# A minibinder on the helical face of an Asp23 family protein

The starting design was a 63-residue minibinder that laid its second helix and part of its sheet against a cell envelope-related Asp23 family protein from Micrococcus terreus. All structures and outcomes here are computer predictions, and none was measured.

Target sequence: MTVTVDTPPLTSVDISSAWTTRMGRLARSASRAALVLPGVDAAEVQITGSPSAPVLHVDCAVRGADALDRVTERVTLSIVHSLEELIGVGFAERHITVRHVQLAC

Starting binder: MSERERLKEALAELGFRSAERYEDDDGYRRFRVTRLDGSTSYFDYEFFVILVSDLIEQLEEAQ

Backbone model:
């Protein structure tokens, strides 16, 4: 399935105000979307900073019995990569906390 | 408004020109997303679908 859209240019004033609002929306959506990634039990994403130097904060709880390091690496890279691609700018700082969760079963 | 049209609005809000389903050589489902400058980005299918759906809901709440 292919979807195509036309996008009008943004003004500089709208960019500064809209950027903060858009990052808040994006971070909330990314927190929810991260839960569908394999091994993710909980996630909280925040984007701060400025349009030219955004700062990423991720607090993520991952689960897994045998391949924790691989799950953690894949999940972390997926979240960071996806967000940088969505905003079009690399994060100036990345503050990532990943915790392991053992489930009783 | 149809789900396809809602996706178009969300893509435009993010600055993307288009998105299409894609399956890589290992069988993983992804989205291939084209930016306004013509460059291509790839996303995990399930992650992208949930993210875009939530963004659409948020944009509708902001109306």
């Amino acid at each position: 399935m292919t979807v195509t859209v036309d996008t009008p240019p943004l003004t500089s004033v709208d960019i500064s105000s809209a950027w903060t609002t858009r990052m808040g929306r994006l971070a909330r959506s990314a927190s929810r979307a991260a839960l569908v990634l394999p091994g993710v039990d909980a996630a909280e994403v925040q984007i701060t900073g400025s349009p030219s130097a955004p700062v990423l904060h991720v607090d993520c709880a991952v689960r897994g019995a045998d391949a924790l390091d691989r799950v953690t690496e894949r999940v972390t890279l997926s979240i960071v990569h996806s967000l940088e691609e969505l905003i079009g700018v690399g994060f100036a700082e990345r503050h990532i906390t990943v915790r392991h969760v053992q489930l009783a079963c | 408004m149809s789900e396809r049209e809602r996706l178009k609005e969300a893509l435009a809000e993010l600055g993307f020109r288009s998105a299409e389903r894609y399956e890589d050589d290992d069988g993983y489902r992804r989205f291939r997303v084209t930016r306004l400058d013509g460059s291509t980005s790839y996303f995990d299918y399930e992650f992208f679908v949930i993210l875009v759906s939530d963004l659409i809901e948020q944009l509708e709440e902001a109306q």

The binder's Phe47, Ile50 and Leu51 covered a largely hydrophobic patch around target Ala30, Ala33, Val36 and Leu37. Further along that helix, Asp54, Leu55, Gln58 and Leu59 met a polar stretch containing target Arg25, Arg28, Ser29 and Arg32. On the other side, the binder's Phe16, Arg35, Ser41 and Phe43 faced target Ser82, Glu85 and Leu86.

Each round mutated the best binder so far, the parent sequence, and was judged against it.

## The sheet and the first helix

Round 1 made p.Arg35Ala, removing a side chain that formed a salt bridge with target Glu85 and hydrogen-bonded to its backbone. The mutation was predicted to be harmless, and the parent sequence stayed. The variant had no reliable pose, so why the loss was tolerated remained unclear.

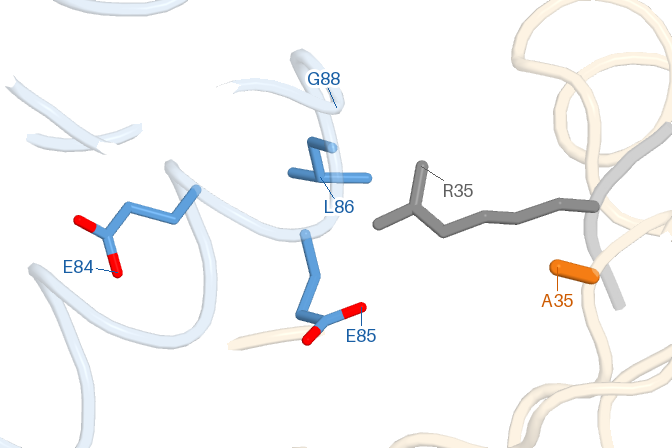
The p.Arg35Ala site near target Glu85 and Leu86, with the old side chain gray, the new one orange and target residues blue. Only one of the repeated predictions is pictured each time, with dashes for its possible hydrogen bonds; only those that persist from model to model count as bonds in the text.

In round 2, p.Lys8Trp replaced a first-helix lysine that had no lasting contact with the target. Computed binding hardly moved. The model could not place this variant with confidence, and it was set aside.

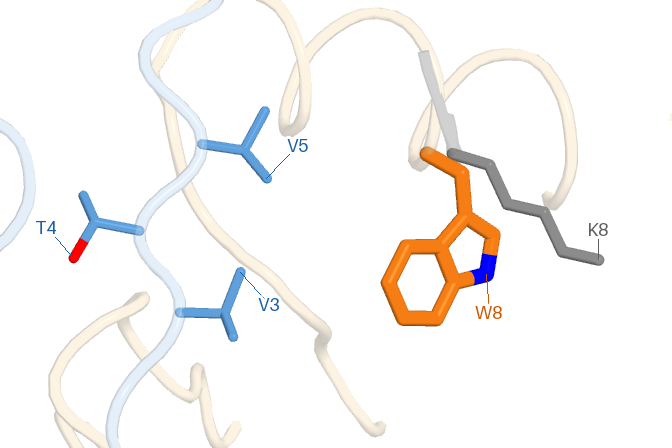
The p.Lys8Trp site with target Val3, Thr4 and Val5.

Round 3 combined p.Leu11Val, p.Glu13Gln and p.Arg17Thr. Of the old residues, only Glu13 reached the target, grazing Arg25. The variant scored about level with the parent sequence and was not kept. Its pose was again too uncertain to interpret.

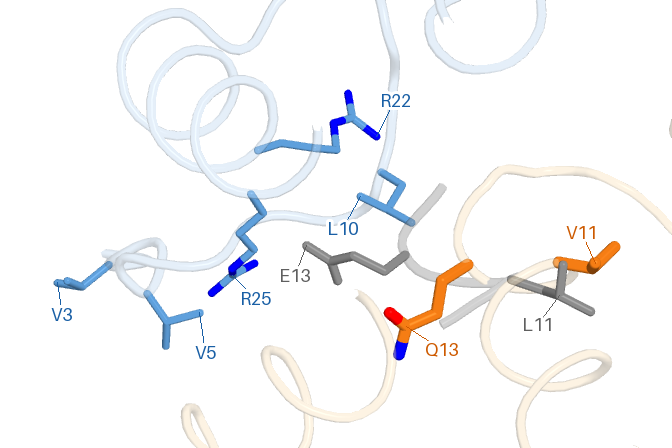
The p.Glu13Gln and p.Leu11Val sites with target Val3, Val5, Leu10, Arg22 and Arg25.

## The hydrophobic patch and its surroundings

Round 4 paired p.Arg35Gln, at the salt bridge to target Glu85, with p.Phe47Leu, whose original ring lay against target Ala33, Ala34, Leu37 and Ser82. Together they were predicted to impair binding. No dependable pose emerged. Since alanine had been tolerated at position 35, I suspected the lost ring, though the pair did not isolate it.

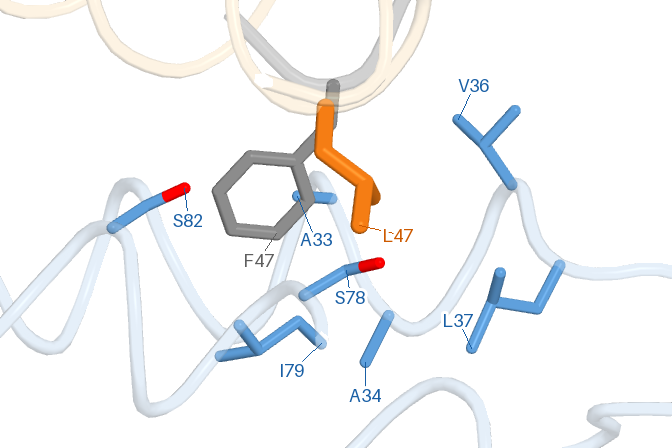
The p.Phe47Leu site among target Ala33, Ala34, Leu37 and Ser82.

Round 5 introduced p.Leu7Gln, p.Leu14Tyr and p.Leu55Val. Leu7 had been clear of the target, Leu14 had brushed target Leu86, and Leu55 had rested on target Arg25 and Ser29. Computed binding was essentially unchanged, so the parent sequence remained. In a shifted pose, Tyr14 packed against target Leu26 and Leu86 while Val55 lost contact, and the gains and losses may have cancelled.

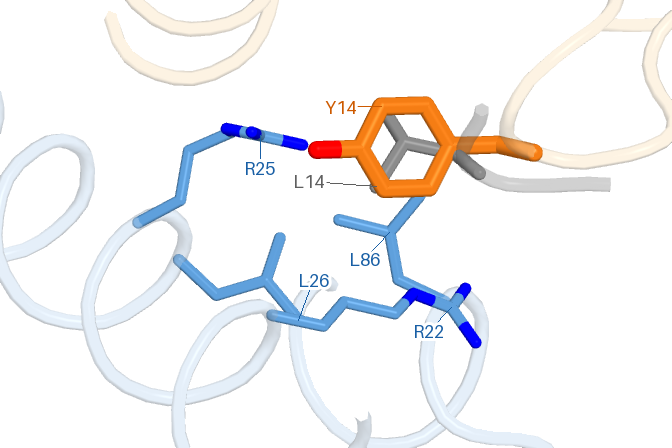
The p.Leu14Tyr site with target Arg22, Arg25, Leu26 and Leu86.

Round 6 tested p.Val33Ala, at a second-strand position with no steady target contact. It scored above the parent sequence and replaced it. The alanine did not touch the target either, so the contacts offered no explanation, although an effect on the binder's own packing was possible.

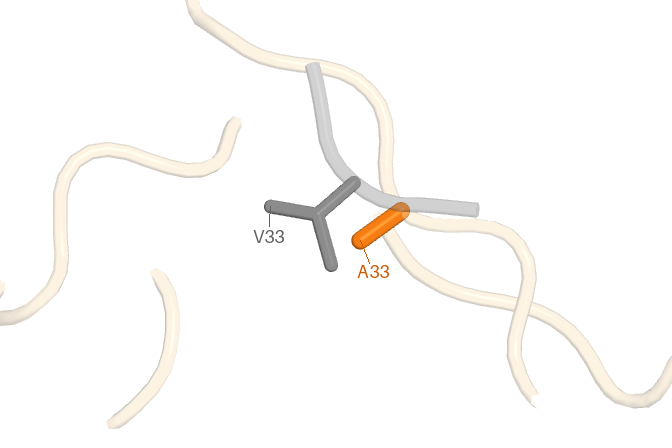
The p.Val33Ala site, with no target residue near enough to be drawn.

## The arginine-rich stretch

Round 7 brought p.Phe16Leu, p.Arg35Lys and p.Gln58Arg. In the parent sequence, Phe16 only skimmed target Leu86 and Arg35 hydrogen-bonded to the backbone of target Glu85. Gln58 lay along target Arg25 and Arg28, hydrogen-bonding to the Arg25 backbone and to Ser29. Computed binding went up, and all three mutations were carried forward.

Leu16 now packed on target Leu86, Lys35 added a salt bridge to target Glu85, and the binder's Glu13 engaged target Arg22 and Arg25. These gains perhaps outweighed a liability: Arg58 lacked the glutamine's hydrogen bonds and put positive charge beside target Arg28.

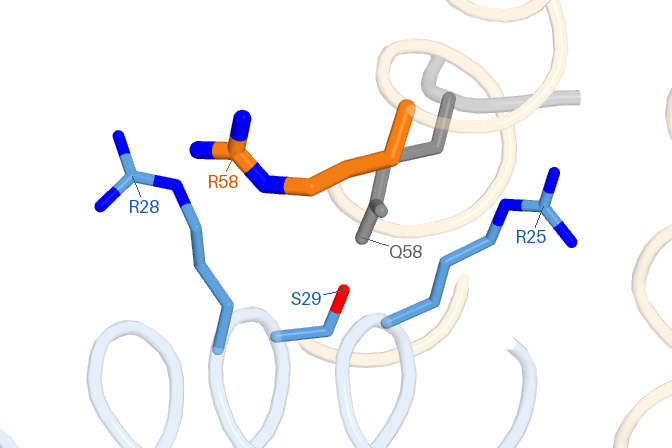
The p.Gln58Arg site with target Arg25, Arg28 and Ser29.

Round 8 combined p.Leu14Met, p.Asp54Ser and p.Ala62Ser. Leu14 had packed on target Leu86, Asp54 had bonded to target Ser29 and Arg32, and Ala62 had just reached target Arg25. The set was expected to reduce affinity and was dropped. Met14 kept its packing and Ser62 gained a hydrogen bond to target Arg25. Ser54 still bonded to target Ser29 but could not form the salt bridge with Arg32, a plausible cost on so positive a surface.

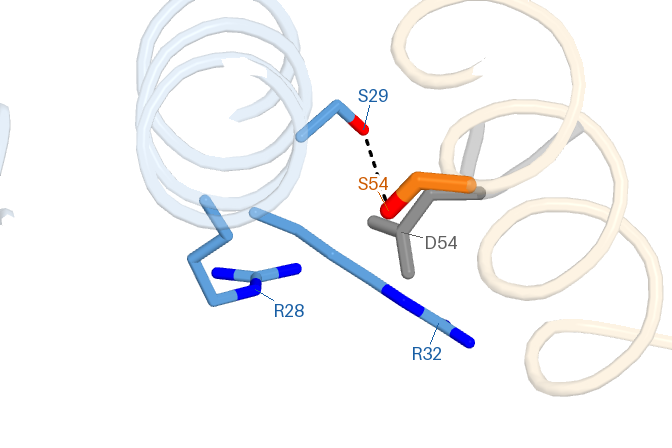
The p.Asp54Ser site with target Arg28, Ser29 and Arg32.

In round 9, p.Arg58Gln reversed the mutation that had placed an arginine against target Arg28. This was predicted to be helpful and gave the next parent sequence. Gln58 recovered its hydrogen bonds to target Ser29 and the Arg25 backbone, and the binder's Asp54 gained a salt bridge to target Arg28. A neutral amide probably suited the site by bonding without charge repulsion, implying that round 7 had advanced despite its arginine.

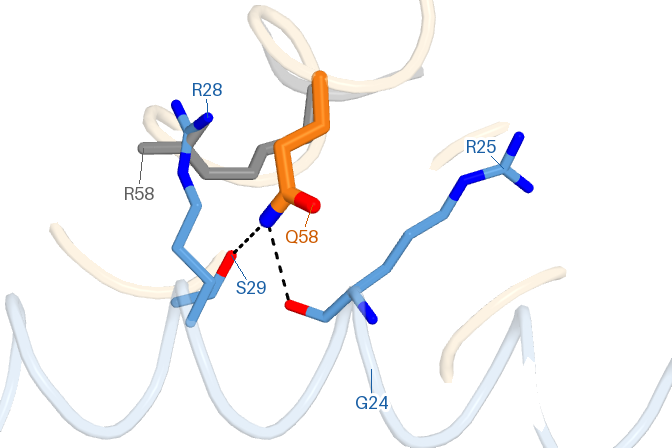
The p.Arg58Gln site with target Gly24, Arg25, Arg28 and Ser29.

## The third strand and the second helix

Round 10 made p.Phe43Pro, replacing a ring that spanned target Ser82, Glu85 and Leu86. Computed binding went down sharply. The proline barely reached target Ser82, and the binder's Ser41 lost its hydrogen bond to target Glu85. Proline lacks both the broad aromatic face and a backbone NH, so it likely cost packing and disturbed the strand.

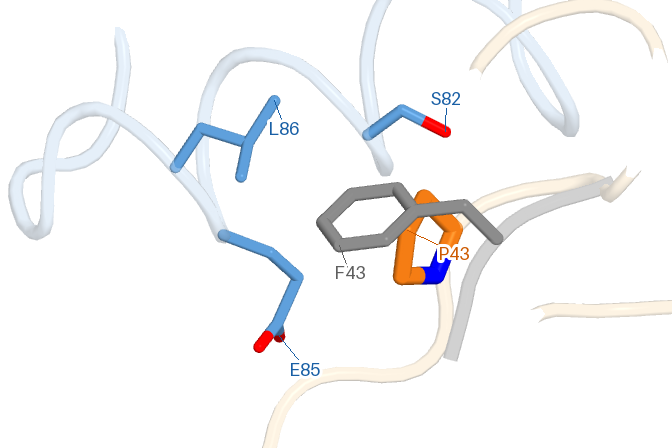
The p.Phe43Pro site with target Ser82, Glu85 and Leu86.

Round 11 joined p.Ser41Arg with p.Leu51Val. Ser41 had hydrogen-bonded to target Glu85, and Leu51 had covered target Ser29, Ala30 and Ala33. The pair was predicted to be harmless but no better, and was not adopted. Arg41 formed a salt bridge to target Glu85 as the binder's Lys35 lost its own, which looked like an exchange. The shorter Val51 touched only target Ser29.

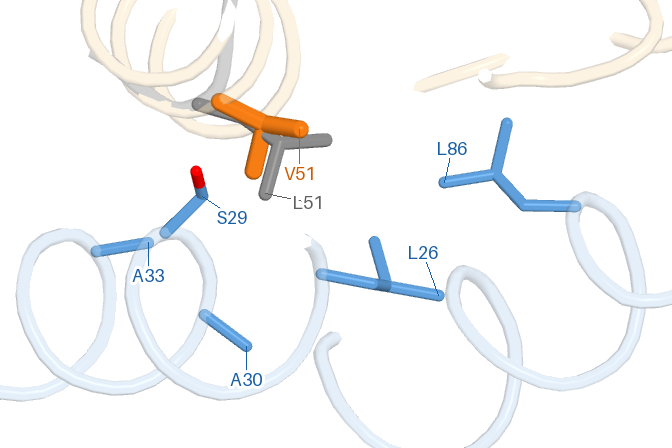
The p.Leu51Val site with target Leu26, Ser29, Ala30, Ala33 and Leu86.

Round 12 tried p.Leu16Phe, p.Ser41Arg and p.Ile50Val, at residues that had contacted target Leu86, Glu85, and Arg32 and Ala33, respectively. This variant scored far below the parent sequence. The pose shifted, Phe16 and Arg41 only grazed target Glu85, and Val50 sat on target Ala33 and Val36. Losing the leucine's fit against target Leu86 may have unsettled the binder, but blame could not be assigned to one mutation.

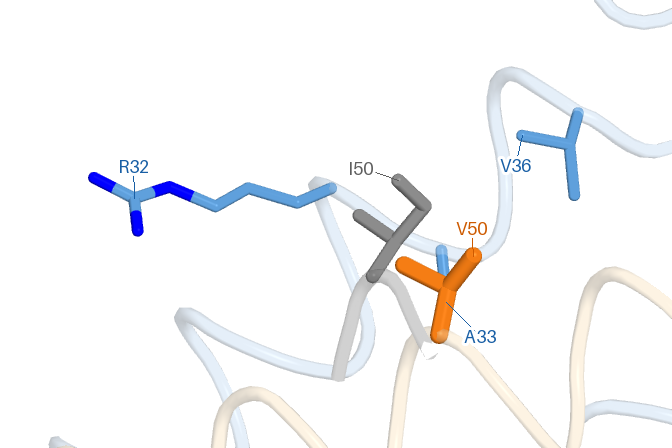
The p.Ile50Val site with target Arg32, Ala33 and Val36.

Round 13 made p.Leu14Phe, p.Phe47Trp and p.Ile50Leu. Leu14 had rested on target Leu86, Phe47 on target Ala33, Ala34 and Ser82, and Ile50 on target Arg32 and Ala33. The combination was predicted to be very harmful. Phe14 added target Leu26, Trp47 traded target Ala34 for Leu37, and Leu50 traded target Arg32 for Val36. The binder's Leu51 and Asp54 each lost a hydrogen bond to target Ser29, suggesting that the extra bulk kept the helix from seating closely.

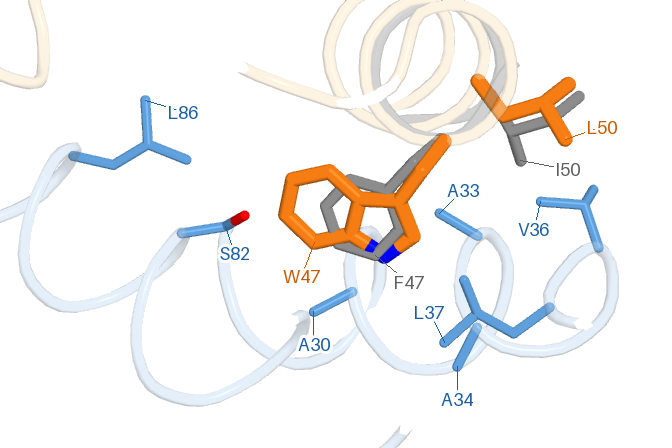
The p.Phe47Trp and p.Ile50Leu sites with target Ala33, Ala34, Val36, Leu37 and Ser82.

## Around target Glu85

Round 14 combined p.Leu36Phe, p.Ser41Arg and p.Asp44Pro. Only Ser41 had held a steady target contact, its hydrogen bond to Glu85. The trio was expected to enhance affinity and became the parent sequence. Arg41 took over the salt bridge to target Glu85 from Lys35, which gained a bond to the target Leu86 backbone. Pro44 brushed target Ser82, and Phe36 made no contact. Arg41 had now appeared in level, much lower and higher scoring variants, so its value seemed to depend on context.

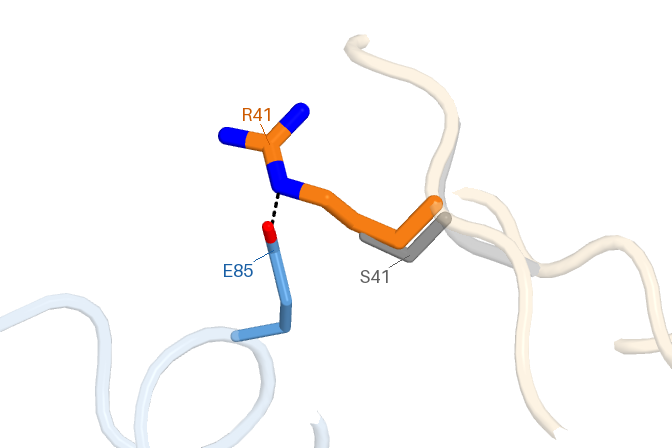
The p.Ser41Arg site with target Glu85.

Round 15 introduced p.Arg41Gln, p.Glu57Met and p.Leu59Met. Besides Arg41's salt bridge, this involved Glu57's light contact with target Arg32 and Leu59's packing on target Arg25. The mutations were predicted to impair binding severely. Gln41 still hydrogen-bonded to target Glu85, but neither methionine held a contact. Weaker charge complementarity on both flanks was a likely contributor.

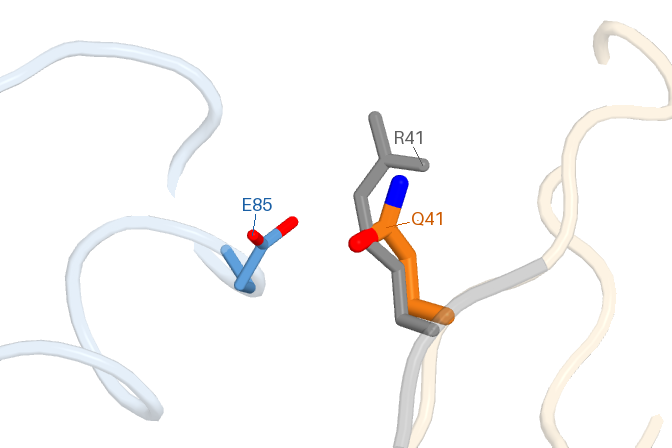
The p.Arg41Gln site with target Glu85.

## Around target Ala33

In round 16, p.Phe47Tyr added a hydroxyl to the ring lying on target Ala33, Ala34 and Ser82. The variant scored below the parent sequence. Tyrosine touched the same residues, so the contacts did not explain the drop. Burying a polar group without a partner may have been costly.

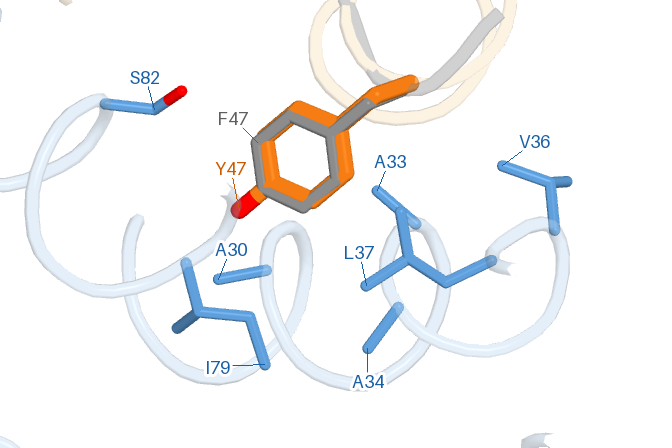
The p.Phe47Tyr site with target Ala30, Ala33, Ala34, Leu37 and Ser82.

Round 17 shortened two side chains through p.Leu14Ala and p.Ile50Val. Leu14 had packed on target Leu86, and Ile50 on target Arg32 and Ala33. The pair was predicted to improve binding and was kept. Val50 retained those contacts, while Ala14 only skimmed target Arg22, Leu26 and Leu86. The binder's Leu51 moved from target Ala30 and Ala33 onto Leu86, and Leu55 reached target Leu26. Less bulk may have let the helix settle, although Val50 had also been part of round 12's large drop.

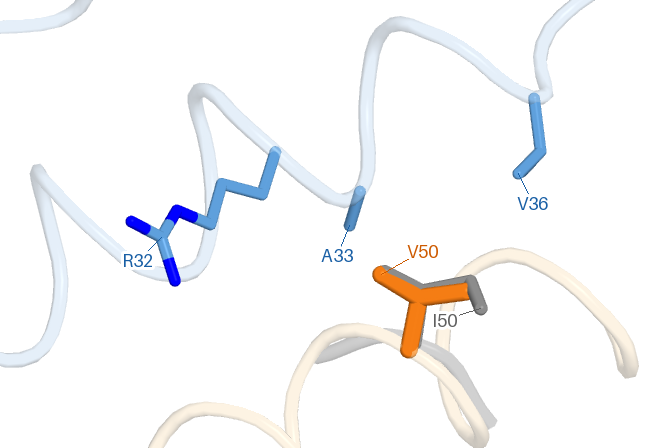
The p.Ile50Val site with target Arg32 and Ala33, and nearby Val36.

## The whole interface

The round 17 design was the best overall, scoring far above the start with a confidently predicted interface. It carried p.Leu14Ala, p.Phe16Leu, p.Val33Ala, p.Arg35Lys, p.Leu36Phe, p.Ser41Arg, p.Asp44Pro and p.Ile50Val.

Final binder: MSERERLKEALAEAGLRSAERYEDDDGYRRFRATKFDGSTRYFPYEFFVVLVSDLIEQLEEAQ

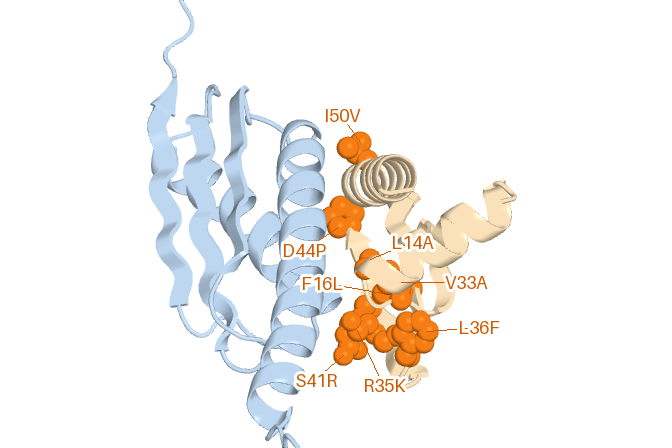
The final complex, with the target pale blue, the binder pale orange and side chains that differ from the start as orange spheres.

The predictions favored a hydrophobic centre, with binder Phe43 over target Ser82, Glu85 and Leu86, and Phe47 over target Ala33, Ala34 and Leu37. Aliphatic residues filled in around them: leucine at binder positions 16, 51 and 55 and, as a pair, the smaller Ala14 and Val50.

On the flanks, they favored complementary charge. The binder's Lys35 and Arg41 faced target Glu85 and the adjoining backbone, while Glu13, Asp54, Glu57 and Glu61 met the target's arginines, and neutral Gln58 bonded to target Arg25 and Ser29.

The clearest things to avoid, each isolated by a single mutation, were proline at binder position 43, tyrosine at 47 and arginine at 58. Combined mutations also argued, less firmly, against leucine or tryptophan at 47 and against removing the acids at 54 and 57.